Researcher: The surface this binder covers combines exposed strands, hydrophobic helix residues and several charged side chains. It belongs to a bacterial pyridoxamine 5'-phosphate oxidase N-terminal domain-containing protein.

The target sequence is: MATSLTPEEVREFLRTQRTLILSTLKRDGAPVSHALWFTYLDDAVYFDTQMRSFKARNIQRDPRVCCLVEAGETYFELRGVMIQGRCVPVEDPEEMQRVEAAAAEKNARIGSGLEGLPGWFGDSRRGRRSRGDRALLKVPLEKVTSWNFGQAREHYAKREGER

The starting 82-residue minibinder is: MSSLFNKPLKGPITKVIAKITEDGKSLNLYFYDEEGNEQHVVITLEEVDEDDIYPHIFVAIRDVAAANGVKPDKYEFELRKE

Computed backbone of the complex, before any changes:
Amino acid sequence: MATSLTPEEVREFLRTQRTLILSTLKRDGAPVSHALWFTYLDDAVYFDTQMRSFKARNIQRDPRVCCLVEAGETYFELRGVMIQGRCVPVEDPEEMQRVEAAAAEKNARIGSGLEGLPGWFGDSRRGRRSRGDRALLKVPLEKVTSWNFGQAREHYAKREGER
Amino acid sequence: MSSLFNKPLKGPITKVIAKITEDGKSLNLYFYDEEGNEQHVVITLEEVDEDDIYPHIFVAIRDVAAANGVKPDKYEFELRKE
Repeated sequence: MATSLTPEEVREFLRTQRTLILSTLKRDGAPVSHALWFTYLDDAVYFDTQMRSFKARNIQRDPRVCCLVEAGETYFELRGVMIQGRCVPVEDPEEMQRVEAAAAEKNARIGSGLEGLPGWFGDSRRGRRSRGDRALLKVPLEKVTSWNFGQAREHYAKREGER
Repeated sequence: MSSLFNKPLKGPITKVIAKITEDGKSLNLYFYDEEGNEQHVVITLEEVDEDDIYPHIFVAIRDVAAANGVKPDKYEFELRKE
């Protein structure tokens, strides 16, 4: 039987994970999922994207999204957080600056995910990212569901040991 | 032919090669250990935003490592276009 993460455990989990699976709605209402890298700050998850991207166009049409952040390979390592809410643009420059600082702090702490790539690779990505058609989007933590199968290990071990 | 079946890696992943097809619609990923054992997967890029290619690769690396009972740690990575 799985247990949930506490609110502080949810925040710490979101600070330490790199990949978020974002589900958006296509024009015909069908869901599509996007793997992306994100930043957690102040009870919201943030990511930037090109304004013409599939995900940005879907969100502009229908802002309802589902975010999934999970980790673990074996049963008792499984942990996850699901956020259901509305994805909205960030328009406040000061908020943008705080998110950029949080992203930089995260990259310094756990790495950018690009370590070991050739230098020419980073230069190519920087040129694309510096074009002026990008937006910062956020999903506030409105409806949060979580699980932590690691806590279940001790619980099941006690139950198996009962006579 | 037998290369379509993932041959088990025997140790940690030490190299990953990603090749985007000429039409841009698929991503071929090749995973190697120190002994040269190889696994190959294909990711369909239809409706995958260009900026999201690397997060998708990261998920695939984790999944291949889990399927083989190994860890990805300090591996070389190359991205090429066909």

Modeller: Every structure and binding effect discussed here is computed rather than measured.

Researcher: Binder D51 forms a salt bridge with target R134, while D52 pairs with target K55 and rests against A35. How does D51N with D52Y change affinity?

Modeller: It probably lowers it, and the mutant has no reliable predicted placement. Losing both negative charges may be why, though the substitutions cannot be separated.

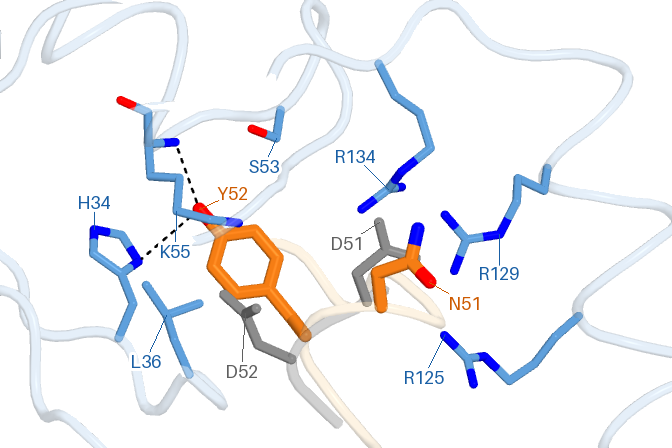
D51N and D52Y near target K55, R125 and R134, with old side chains gray, new ones orange and target residues blue. These views use one predicted model apiece and draw its polar contacts as dashes; some don't hold up in repeat predictions, and the text doesn't count them.

Researcher: Binder D49 touches target S53 and F54, hydrogen bonds to the F54 and K55 backbone, and pairs with K55's charge. Binder P55 lies against target A35, L36 and W37. True or false: D49A with P55K weakens binding.

Modeller: True, it is predicted to weaken, and the pose becomes uncertain. Alanine cannot make those polar bonds, and lysine may suit the hydrophobic patch poorly.

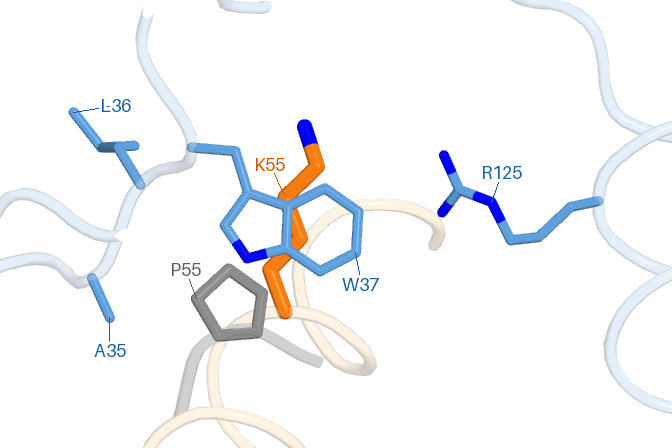
P55K beside target A35, L36 and W37.

Researcher: In the binder's loop, E47 pairs with target K26, and V48 grazes target F54. Could E47M with V48L boost binding?

Modeller: No, it is expected to reduce it. No dependable pose emerges, so the lost salt bridge is only a possible cause.

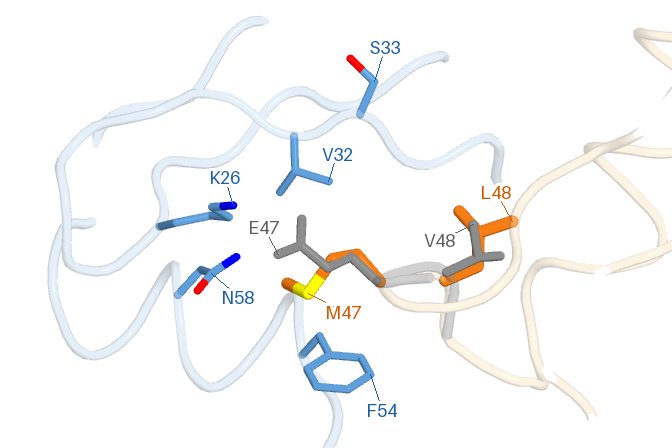
E47M and V48L near target K26, V32 and F54.

Researcher: Y54, on the binder's helix, sits against target W37 and F121. How does Y54V change affinity?

Modeller: The prediction is a rise, making this the working design. Valine keeps both contacts and adds target L117. Binder F58 also reaches target G113, and binder R62 pairs with target E73. A smaller side chain may let the helix settle better.

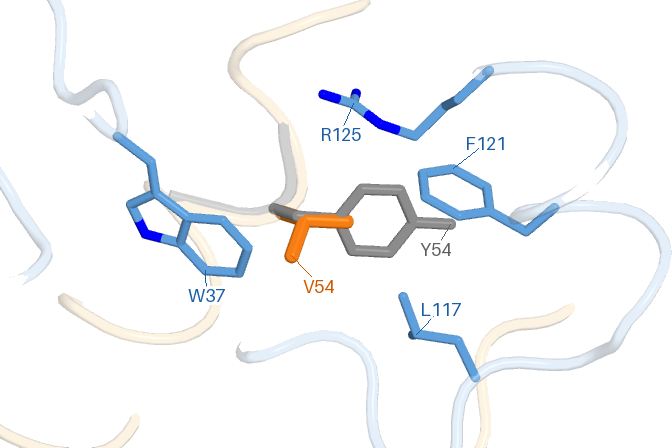
Y54V among target W37, L117 and F121.

Researcher: Binder D51 now bonds to target R134 and the Q50 backbone, while binder H56 touches target H34 and A35. True or false: D51E with H56N weakens binding.

Modeller: False, predicted binding strengthens, and both carry forward. E51 keeps those bonds, adds a salt bridge to target K55, and packs and hydrogen bonds with T49 and R125. Binder N56 hydrogen bonds to the target's A35 backbone. Glutamate's extra reach plausibly helps, but either substitution could be responsible.

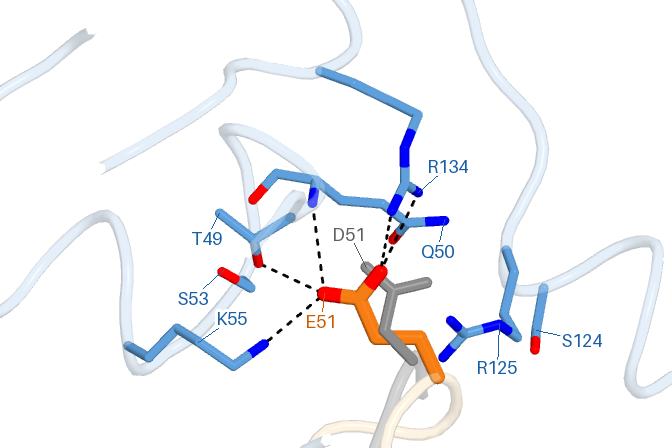
D51E among target T49, Q50, K55, R125 and R134.

Researcher: Binder K71, in a loop, only brushes target E73. Could K71R boost binding?

Modeller: No, modelled binding falls. Arginine finds no lasting target contact, and the contacts do little to explain the decline.

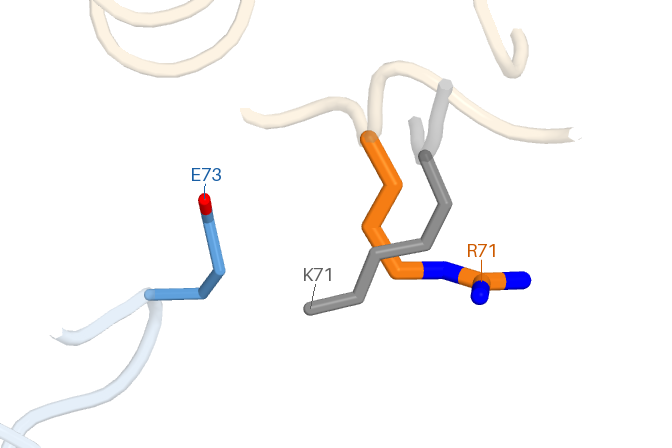
K71R near target E73.

Researcher: Binder E51 holds that polar network, and V54 meets target W37, L117 and F121. How does E51L with V54P change affinity?

Modeller: It is predicted to lower it sharply, with no trustworthy pose. Leucine cannot form the salt bridges, and another proline may distort the helix.

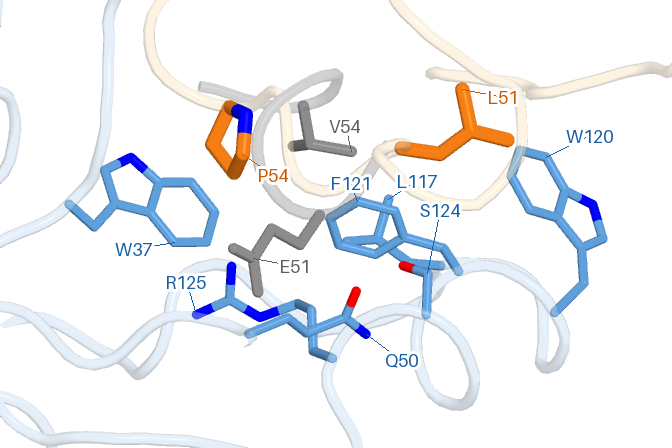
E51L and V54P laid onto the earlier design's pose, near target W37, Q50, F121 and R125.

Researcher: Binder V54 and P55 both contact target W37, while K71 skims target E73. True or false: V54W, P55V and K71N together weaken binding.

Modeller: True, and the computed loss is large. W54 touches target W120 and F121 but leaves W37 and L117, and binder F77 also loses L117. V55 keeps proline's partners, while N71 has none that last. Tryptophan's bulk may be displacing the binder, though it is not isolated here.

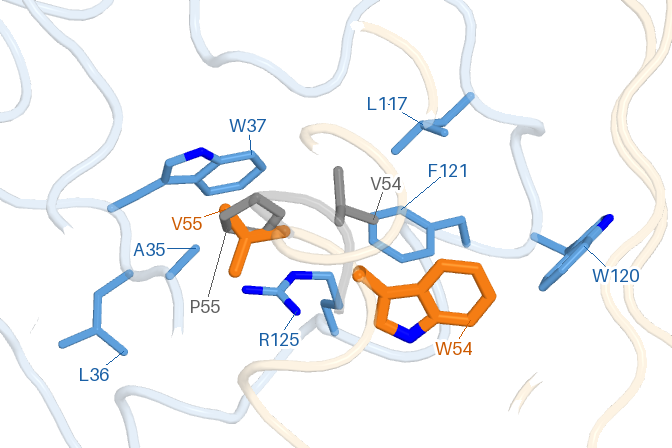
V54W and P55V near target A35, W37, W120 and F121.

Researcher: Binder E50 leans on target W120 and S124, P55 covers target A35 through W37, and V59 lightly meets target T19 and A35. Could E50G, P55M and V59A boost binding?

Modeller: No, expected binding drops steeply, and the placement is unresolved. Glycine may loosen the helix, or methionine may crowd the target's strand.

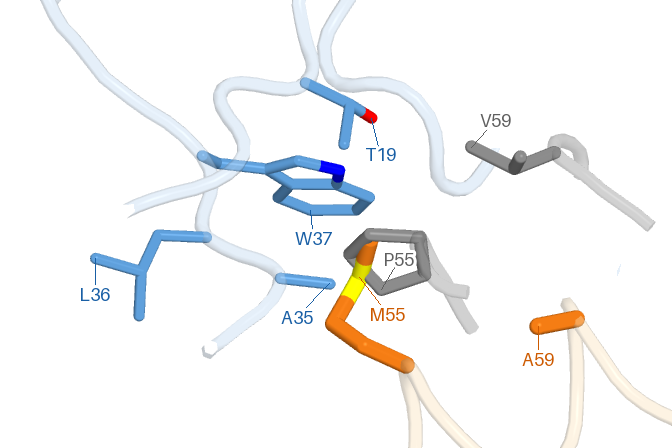
P55M and V59A near target T19, A35, L36 and W37.

Researcher: Binder E47 touches target V32 and pairs with K26. Binder A66 grazes target E73, and P72 has no stable partner. How do E47Y, A66I and P72S change affinity?

Modeller: They raise predicted affinity, and all join the working design. Y47 lies against target K26 and V32 without the salt bridge. I66 packs against target E73, S72 hydrogen bonds to it, and binder R62 bonds to the target's G72 backbone. Fuller packing may explain the shared gain.

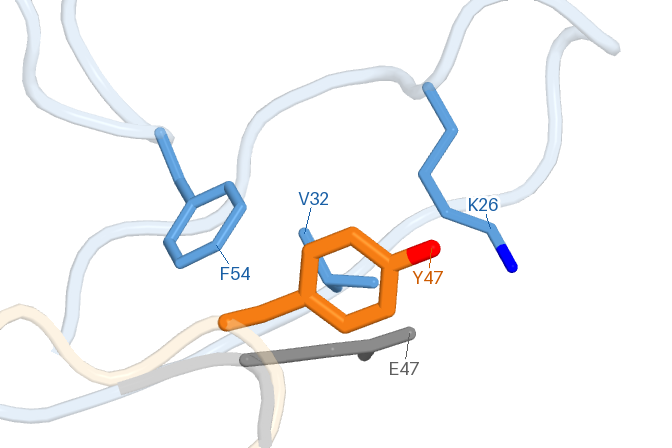
E47Y beside target K26, V32 and F54.

Researcher: Binder D49 and D52 both pair with target K55, and V54 occupies the hydrophobic patch. True or false: D49M, D52Q and V54Y weaken binding.

Modeller: True, by a wide predicted margin, leaving no credible pose. This removes two acids and restores the tyrosine that valine outperformed, and any of those could contribute.

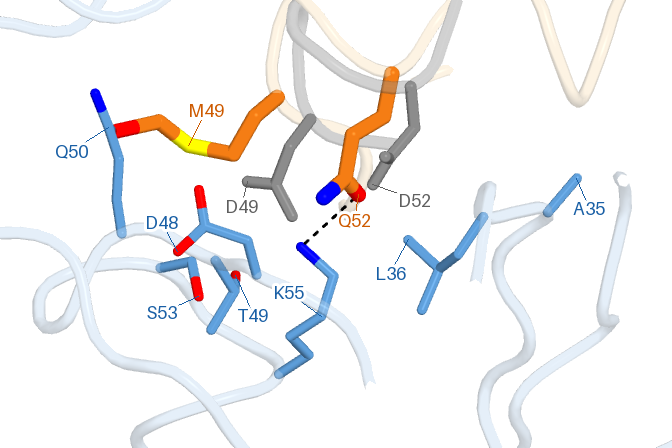
D49M and D52Q near target A35, S53 and K55.

Researcher: Binder N6 and K71 in loops, and L27 in a strand, make no persistent target contact. Could N6D, L27A and K71R boost binding?

Modeller: Yes, computed binding improves, and this becomes the working design. None of the new residues holds the target either, so contacts do not explain it. K71R alone was unfavorable earlier, which cautions against crediting it.

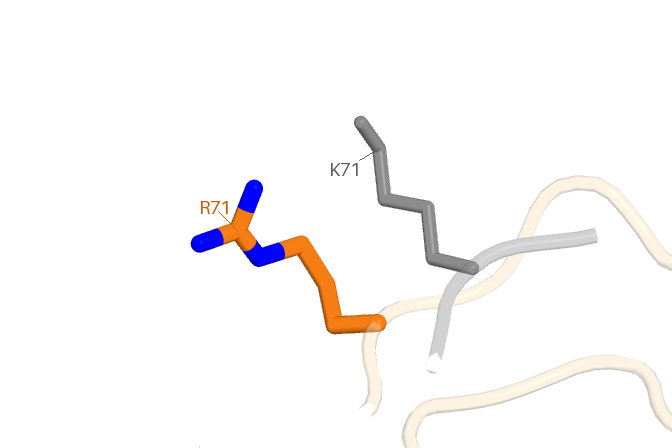
K71R, with no target residue close enough to draw.

Researcher: Binder Y47 covers target K26 and V32, E51 bridges target K55 and R134, and F58 rests on target W37. How do Y47N, E51D and F58L change affinity?

Modeller: They are expected to lower it. N47 only brushes target H34 and F54, and L58 hardly reaches W37. D51 keeps target R134 and gains R128, but loses T49, Q50 and K55. The smaller side chains may simply fall short.

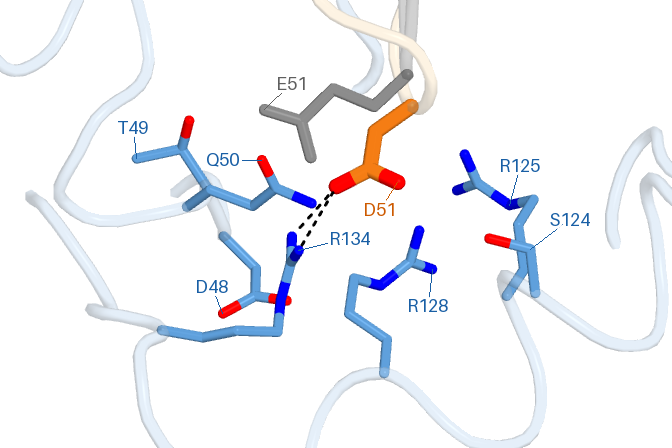
E51D near target T49, Q50, R125, R128 and R134.

Researcher: Binder D52 has its salt bridge to target K55. True or false: D52L alone weakens binding.

Modeller: True, modelled binding becomes much weaker. Leucine touches target L36 and K55, while binder Y47 leaves target K26 and V32, and E51 loses packing against target T49. New contacts elsewhere, including binder R71 with target E77, do not compensate. This suggests that K55 needs a charged partner here.

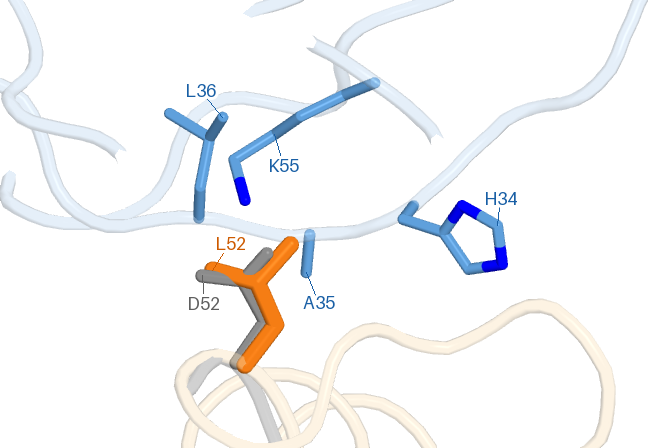
D52L beside target H34, A35, L36 and K55.

Researcher: Binder D49 also pairs with target K55, V54 meets target W37, L117 and F121, and K81 lies on target W120. Could D49N, V54F and K81G boost binding?

Modeller: No, the prediction is reduced binding. Phenylalanine keeps valine's partners, but N49 loses the bonds to target K55, and G81 gives up W120. Those losses or the added bulk could be responsible.

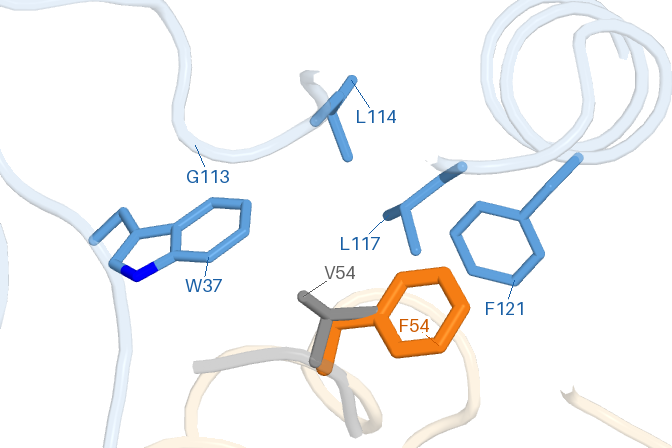
V54F among target W37, L117 and F121.

Researcher: Besides binder E51's network, R62 bonds to target E70 and the G72 backbone, and strand residue F77 touches target L117. How do E51Q, R62M and F77L change affinity?

Modeller: Predicted affinity falls greatly, and the mutant cannot be placed with confidence. Removing charges from two separate sites is a plausible cause, although the smaller leucine may matter too.

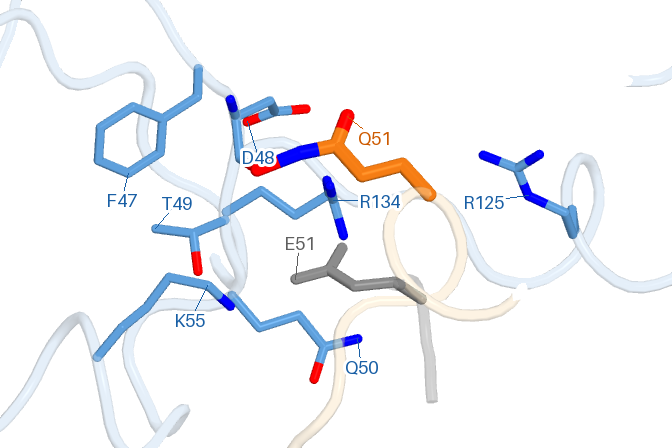
E51Q near target T49, Q50, K55, R125 and R134.

Researcher: Binder E51 engages target T49, Q50, K55, R125 and R134. True or false: E51Y alone weakens binding.

Modeller: True, it is computed to weaken. Tyrosine packs and hydrogen bonds only with target R125. Binder R71 and S72 gain bonds to target E77 and E73 respectively, but these apparently cannot replace glutamate's network.

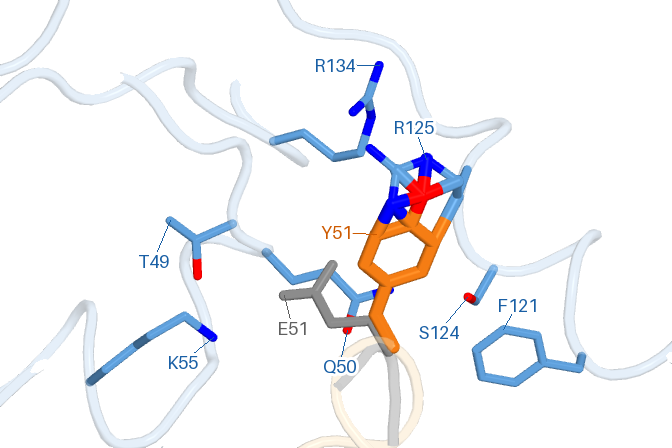
E51Y near target T49, K55, R125 and R134.

Researcher: Binder loop residues S3 and E35 have no lasting target contact. Could S3N with E35L boost binding?

Modeller: No, predicted binding stays about level, and the working design is unchanged. Neither new residue engages the target, which probably explains it.

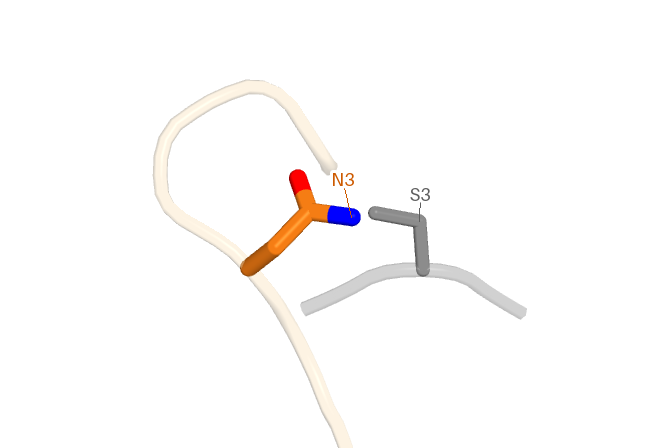
S3N, with the old binder laid onto the new pose and no target residue close enough to draw.

Researcher: Which design comes out best overall?

Modeller: The one carrying N6D, L27A, E47Y, D51E, Y54V, H56N, A66I, K71R and P72S. It is predicted to bind far better than the start, with a confidently modelled interface.

Its sequence is: MSSLFDKPLKGPITKVIAKITEDGKSANLYFYDEEGNEQHVVITLEYVDEEDIVPNIFVAIRDVAIANGVRSDKYEFELRKE

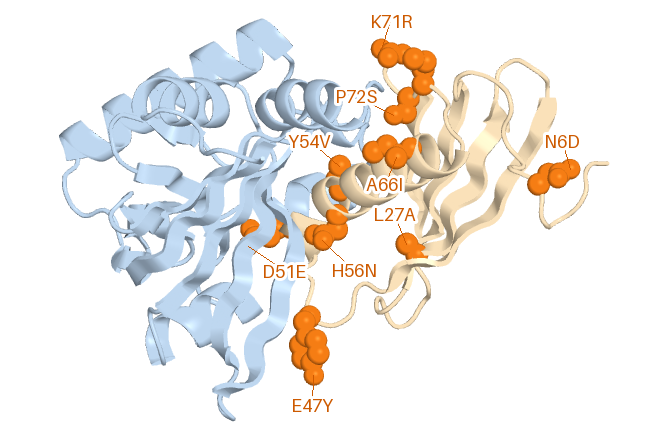
The whole final complex, with the target pale blue, the binder pale orange and side chains that differ from the start as orange spheres.

Researcher: What does this target want from a binder?

Modeller: The predictions favor an acidic cluster of binder D49, E51 and D52 around target K55, with E51 also reaching target R134. Single substitutions support E51 and D52, while the evidence for D49 comes from combinations.

They also favor a compact hydrophobic valine at binder position 54, against target W37, L117 and F121, with binder P55, F58, F77 and L79 extending the packing. Less certainly, they favor an aromatic Y47 over target K26 and V32, a polar N56 at target A35, a basic R62 at target E70 and a nonpolar I66 against target E73.

They argue against neutralizing the acidic cluster, shortening E51, putting aromatics or proline at binder position 54, or replacing P55, though several of those warnings rest on mutants with multiple substitutions.